Nanobody design against cobalamin biosynthesis protein CbiX

The target is CbiX from an unclassified Spirochaetota bacterium, possibly a single domain of it: MVIPGPDGCGDFLLYGGDMERGLLVVGHGSRSEDAVAVFRQIVEEVRSRGAFAYVEGAHMELAEPGIEETVKLLAEKNVNEIIIAPYFLYEGVHLKKDIPDIMAQLVSDYPDIEFRMAKPIGFEPVLADILLKRVSEITV

The starting nanobody, numbered sequentially like the target, is: EVQLVESGGGVVQPGGSLRLSCVASRIPISDLTIAWYRQTPGNQRDWLATITSSLKLYYADSVKGRFTVSRDNAKNTVYLQMNSLRPEDTALYYCRDIVNDYWGQGTLVTVSS

Computed backbone of the complex, before any changes:
């Protein structure tokens, strides 16, 4: 989806005419079908916002699709940039090693695509609201 | 916030060698994943090589066997050793922290007879 600029001509400044961008939402992965389904719902919600032409979800492990196969699909769309959005609350010791190794591999495999990584979710005040909402759902 | 400064560029004859340095400040180089890029007149940067914080090494096919990346933690520096240089290696060379997307200013390498 193209987001219009301040005027009709401003579209080219955001997304018009240039090669398109991909967004890769990355989760840890889980053997739980319920967890995978929740992750898919998040990816679909992000896609529905229309900020990127291509939005895909991938798992680091334990579930399909993995990062490698998903990036291959995005590369076939002739994108010039892929933004990686980690769907993690925070970054542990293993993720601090895995994320740089994943980035290094992607840059090596797809040198014509620019890869960038967003920070994990981390601290966001809205997370406290979500927690309290879940507490309020306890029935008597 | 990391800052990266490249140095060691210059003019060299074909077949010669040159070593580039990428010095990090404020953050230990051992915590960074550093890649080397070069840019020729054409406005696109070409990836050349990467050394990860865990010391994994990656090389583009175009430089494999001729270029070597290494790290010296005591000097907070990543090196790019360039051997068997060719005129087509003439470019502005950059180091980049690929995870945090920080770039150095670049150092010019000219290979000419």
């Amino acid at each position: 989806m193209v987001i219009p600029g301040p005027d009709g001509c401003g579209d080219f400044l955001l997304y018009g005419g240039d090669m398109e961008r991909g967004l890769l939402v990355v989760g840890h992965g889980s053997r739980s079908e319920d967890a995978v389904a929740v992750f898919r719902q998040i990816v679909e919600e992000v896609r529905s916002r229309g900020a990127f032409a291509y939005v895909e979800g991938a798992h680091m492990e334990l579930a399909e699709p993995g990062i490698e196969e998903t990036v291959k699909l995005l590369a076939e769309k002739n994108v010039n940039e892929i933004i990686i959005a980690p769907y993690f609350l925070y970054e542990g010791v293993h993720l601090k090693k895995d994320i740089p190794d994943i980035m290094a591999q992607l840059v090596s495999d797809y040198p014509d695509i620019e890869f960038r990584m967003a920070k994990p979710i981390g601290f966001e005040p809205v997370l406290a609201d979500i927690l309290l909402k879940r507490v309020s759902e306890i029935t008597v | 916030e990391v800052q990266l400064v490249e140095s060691g560029g210059g003019v060299v004859q074909p077949g010669g060698s040159l070593r580039l340095s990428c010095v990090a400040s404020r953050i230990p180089i051992s915590d960074l994943t550093i890649a080397w890029y070069r840019q020729t007149p054409g406005n696109q940067r070409d990836w050349l090589a990467t050394i990860t914080s865990s010391l994994k090494l990656y090389y583009a096919d175009s430089v494999k066997g001729r270029f070597t990346v290494s790290r010296d933690n005591a000097k907070n520096t990543v090196y790019l050793q360039m051997n068997s240089l060719r005129p087509e290696d003439t470019a502005l060379y950059y180091c980049r922290d690929i995870v945090n997307d920080y770039w150095g200013q670049g150092t010019l390498v000219t290979v000419s007879s």

All structures and binding effects described here are computed estimates, and none has been tested by experiment.

1. The first variant is S53N/Y58F/V99M. In the starting binder, Ser53 in CDR2 has no stable partner, Tyr58 in CDR2 lies against the target's helical Ala104, Gln105 and Ser108, and Val99 in CDR3 touches target Pro100. Computed binding goes up, and this variant becomes the current lead. Asn53 hydrogen-bonds to the backbone of target Lys96, Phe58 keeps the tyrosine's partners, and Met99 reaches target Ile99, Pro100, Met103 and Met117. Binder Thr52 also gains a hydrogen bond to target Asp101, while binder Trp47 loses touch with target Pro111. The backbone bond and the wider nonpolar contact are plausible causes, but this variant cannot separate them.

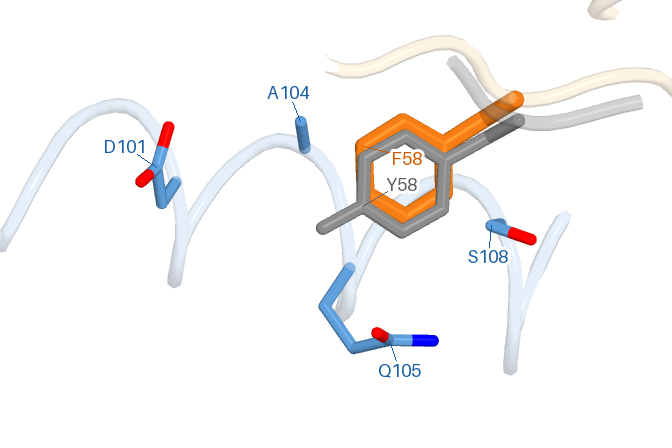
Y58F is shown with the old side chain in gray, the new one in orange, and target Asp101, Ala104, Gln105 and Ser108 in blue. Dashes in these pictures mark polar contacts in a single prediction; the text goes by what most predictions agree on, which may be fewer bonds.

2. S54F replaces a CDR2 serine that hydrogen-bonds to target Asp101. Predicted affinity is higher, so the change is carried forward. Phe54 rests against target Lys97, and the bonds from binder Ser54 and Thr52 to that aspartate both disappear. A ring lying along the lysine's hydrocarbon chain may be worth more than hydrogen bonds that must compete with water.

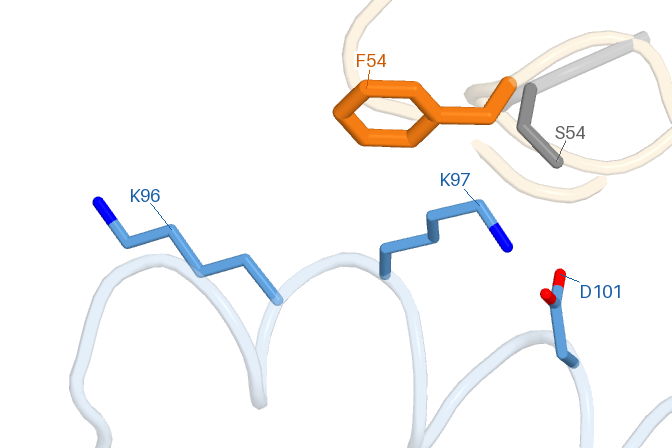
S54F is shown near target Lys96, Lys97 and Asp101.

3. F54I exchanges the ring on target Lys97 for a branched aliphatic side chain. The predicted effect is strongly negative, and the lead keeps Phe54. No reliable binding arrangement emerges. Hydrophobicity alone seems insufficient here: isoleucine lacks a flat face, and its branch next to the backbone may suit this loop poorly.

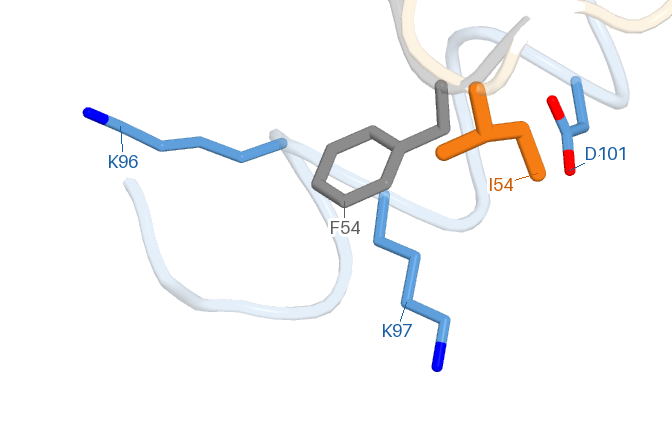
F54I is shown with target Lys96, Lys97 and Asp101.

4. K56L alters a CDR2 lysine that only brushes target Asp101 and Gln105. Computed binding drops sharply, and the change is discarded. The model cannot place this variant with confidence. Such light contacts do not explain the loss, though the lysine's positive charge may complement the nearby aspartate.

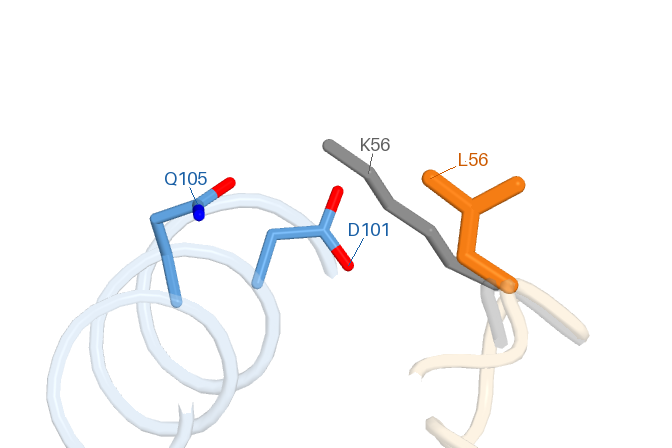
K56L is overlaid on the earlier design's pose, beside target Asp101 and Gln105.

5. Next comes F58Y/I98V/D101N. Binder Phe58 covers target Ala104, Gln105 and Ser108, and Ile98 in CDR3 touches target Met103 and Ala104. The binder's own Asp101, also in CDR3, forms a salt bridge with target Arg116 while lying near the like-charged Glu114. Predicted affinity is lower, and the current lead stands. Tyr58 retains the ring's contacts, but the shorter Val98 loses Ala104, and Asn101 meets Arg116 without a salt bridge. These losses may outweigh any relief of repulsion from Glu114, although no single change can be blamed.

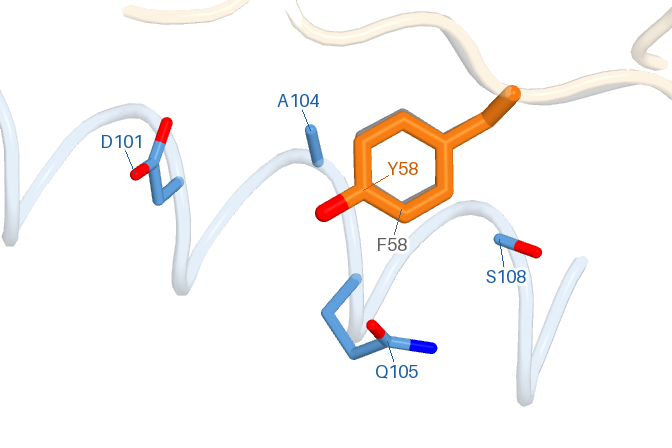
F58Y is shown against target Asp101, Ala104, Gln105 and Ser108.

6. N53S restores the starting serine in place of an asparagine that bonds to the target's Lys96 backbone and touches Pro100. Computed binding goes down steeply, so Asn53 stays. Ser53 finds no lasting contact, probably because it is too short to reach the backbone. This single reversal isolates Asn53 as an important contributor to the current lead.

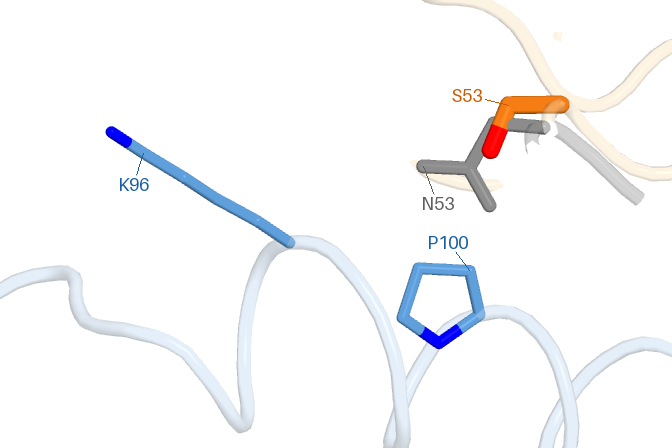
N53S is shown beside target Lys96 and Pro100.

7. T50Q lengthens a CDR2 residue that makes only marginal contact with target Ala104. The predicted effect is large and negative, and the lead is unchanged. The variant has no dependable docked position. One possibility is that there is too little room for a long polar side chain so close to the target helix.

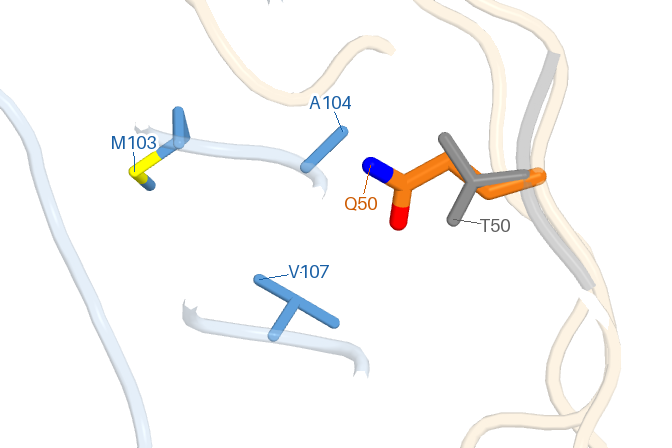
T50Q is overlaid on the earlier design's pose, with target Met103, Ala104 and Val107.

8. F54S/F58Y/M99V returns three binder positions to their starting residues. In the lead, Phe54 meets target Lys97, Phe58 meets Ala104, Gln105 and Ser108, and Met99 meets Ile99, Pro100, Met103 and Met117. Predicted affinity falls, and the reversals are not kept. Ser54 only grazes target Asp101, Tyr58 keeps the same partners, and Val99 reaches Pro100 alone. The result agrees with the earlier gain from Phe54, so it does not establish how much Met99 adds.

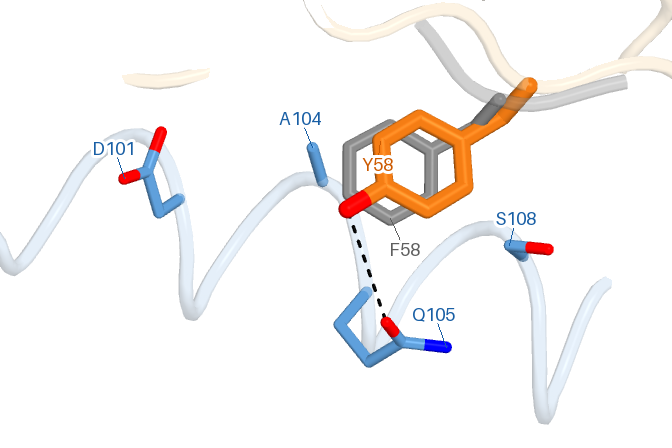
F58Y is shown facing target Asp101, Ala104, Gln105 and Ser108.

9. T33S removes a methyl group from a CDR1 residue in faint contact with target Pro100. Computed binding is essentially unchanged, and the lead retains Thr33. Ser33 touches the proline just as lightly, which suggests that the methyl contributes little.

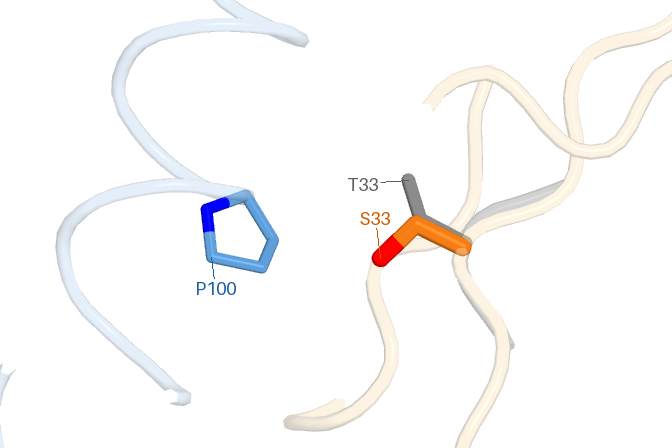
T33S is shown next to target Pro100.

10. T52Y/F54D/I98L spans CDR2 and CDR3. Binder Thr52 skims target Pro100, Asp101 and Ala104, Phe54 lies on Lys97, and Ile98 contacts Met103 and Ala104. Predicted affinity is much lower, and none of the changes is adopted. The modeled placement is unreliable, so explanations are tentative. Tyr52 could crowd the helix, while Asp54 gives up the ring and brings a negative charge near target Asp101.

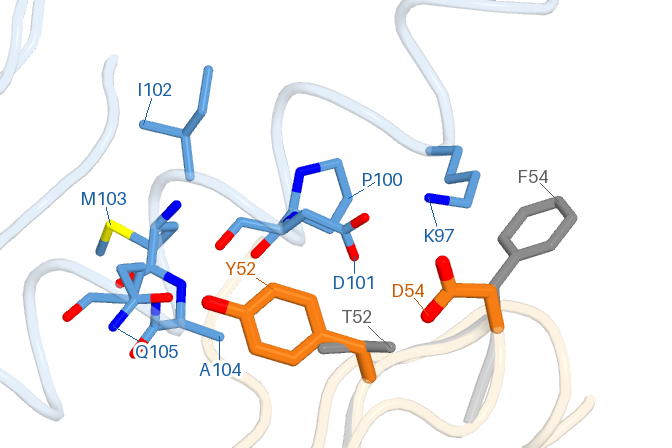
T52Y and F54D are overlaid on the earlier design's pose, with target Lys97 and the stretch from Pro100 to Gln105.

11. In T33E/T50V/I98P, the binder's two threonines lightly touch target Pro100 and Ala104 respectively, and its isoleucine sits against Met103 and Ala104. The predicted effect is heavily negative, leaving the current lead in place. No convincing complex is obtained. Proline could distort CDR3, and glutamate could put a charge against a nonpolar surface, but the three effects cannot be disentangled.

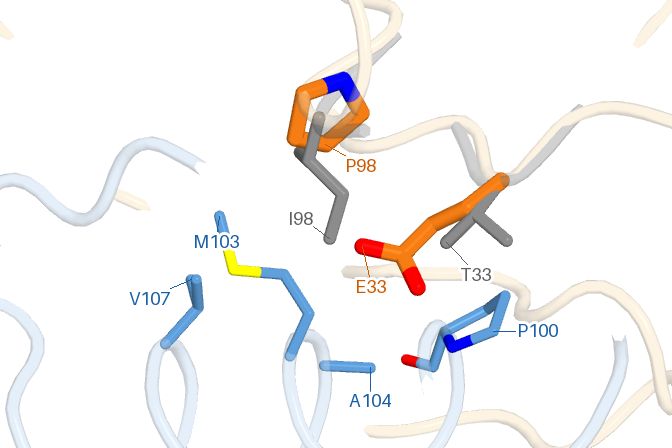
I98P and T33E are overlaid on the earlier design's pose, near target Pro100, Met103, Ala104 and Val107.

12. K56Y puts an aromatic ring where the binder's lysine glances off target Asp101 and Gln105. Computed binding goes far down, and Lys56 is retained. As with leucine, the docking is uncertain. Both replacements remove a positive charge and a flexible chain, so either property may matter more than the sparse contacts imply.

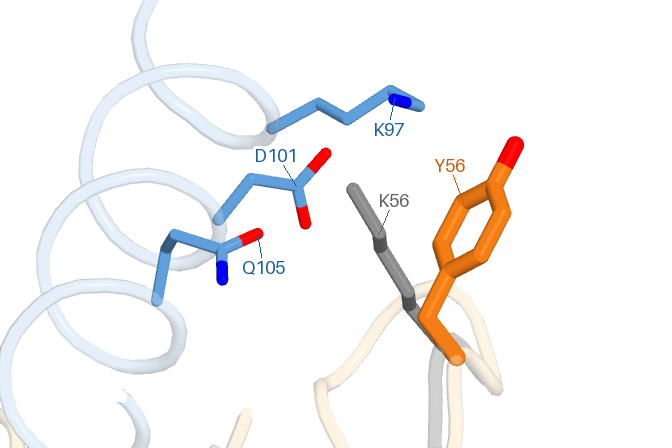
K56Y is overlaid on the earlier design's pose, with target Lys97, Asp101 and Gln105.

13. F58N/I98V/D101E alters the binder's ring on target Ala104, Gln105 and Ser108, its isoleucine on Met103 and Ala104, and its aspartate paired with Arg116 near Glu114. Predicted affinity is far lower, and the variant is set aside. It yields no trustworthy pose. Val98 also appeared in the milder loss of variant 5, so suspicion falls on the missing ring, the longer acid, or both.

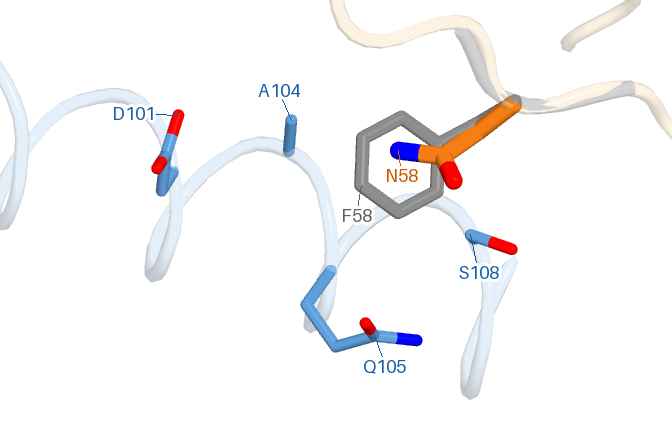
F58N is overlaid on the earlier design's pose, beside target Asp101, Ala104, Gln105 and Ser108.

14. F58I changes only the binder ring that spans target Ala104, Gln105 and Ser108. The predicted effect is negative, so Phe58 remains. Ile58 still touches Ala104 and Ser108 but loses Gln105, which instead hydrogen-bonds to binder Lys56. That bond evidently does not compensate, and a broad ring probably covers this face of the helix better.

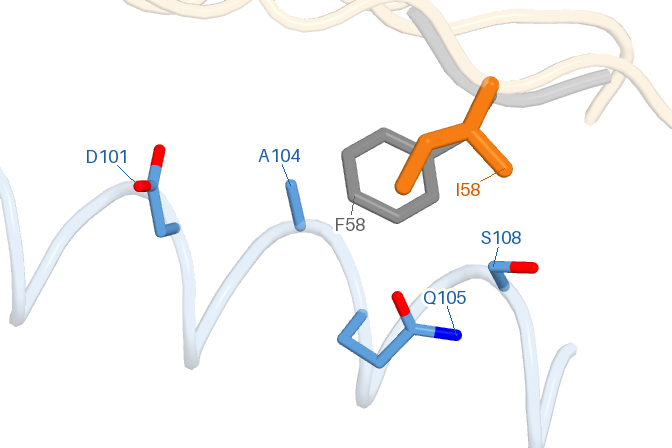
F58I is shown with target Asp101, Ala104, Gln105 and Ser108.

15. N53H/F58Y/M99V replaces the binder's asparagine on the target's Lys96 backbone and Pro100, its phenylalanine on Ala104, Gln105 and Ser108, and its methionine on Ile99, Pro100, Met103 and Met117. Computed binding goes down by a wide margin, and the lead holds. His53 keeps Pro100 but loses the backbone bond, Tyr58 keeps its partners, and Val99 touches only Pro100. The binder also shifts, bringing its framework Arg45 near the like-charged target Arg116 and moving its Asp101 away from target Glu114. Losing the backbone bond is a likely contributor, given N53S, but the histidine is not tested alone.

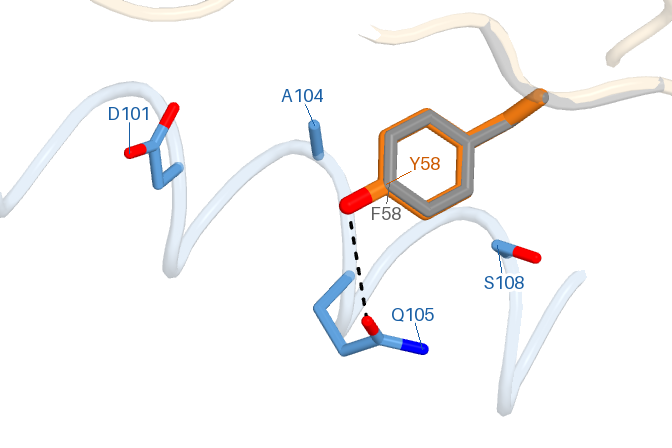
F58Y is shown with the old binder overlaid on the new pose, near target Asp101, Ala104, Gln105 and Ser108.

The best design overall is variant 2, which carries S53N/S54F/Y58F/V99M. Its predicted affinity is far higher than that of the starting nanobody, and its interface is modeled with confidence.

Its sequence is: EVQLVESGGGVVQPGGSLRLSCVASRIPISDLTIAWYRQTPGNQRDWLATITNFLKLFYADSVKGRFTVSRDNAKNTVYLQMNSLRPEDTALYYCRDIMNDYWGQGTLVTVSS

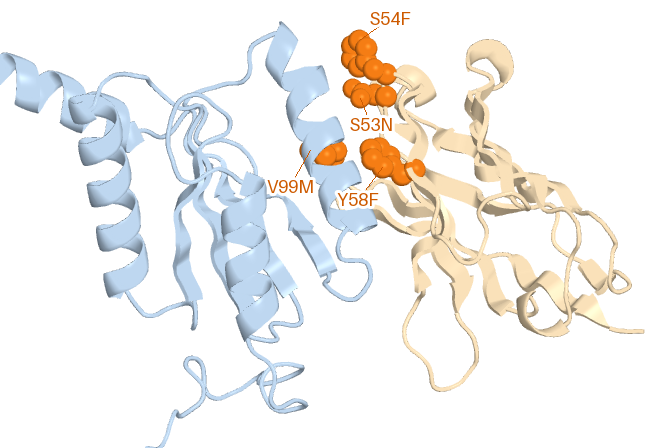
The whole final complex shows the target in pale blue and the binder in pale orange, with side chains that differ from the start as orange spheres.

The predictions favor a binder that covers the target's helical surface from Lys96 to Ser108 and reaches the neighboring strand. In CDR2, they favor asparagine at 53 to bond with the target's Lys96 backbone, phenylalanine at 54 against Lys97, and an aromatic ring at 58 across Ala104, Gln105 and Ser108. Phenylalanine and tyrosine at 58 are never compared on their own.

In CDR3, the favored design places Ile98 and Met99 on the nonpolar patch around target Met103 and pairs its Asp101 with target Arg116, although these positions are changed only in combinations. Two binder residues are never varied: Arg96 bonds to the backbone of target Phe115, and framework Trp47 rests on target Val107, Ser108 and Pro111.

The predictions argue against serine at binder position 53, isoleucine at 54 or 58, glutamine at 50, and leucine or tyrosine in place of Lys56. Light contact does not make a position free to change: Thr33 tolerates serine, but Thr50 and Lys56 are best left as they are.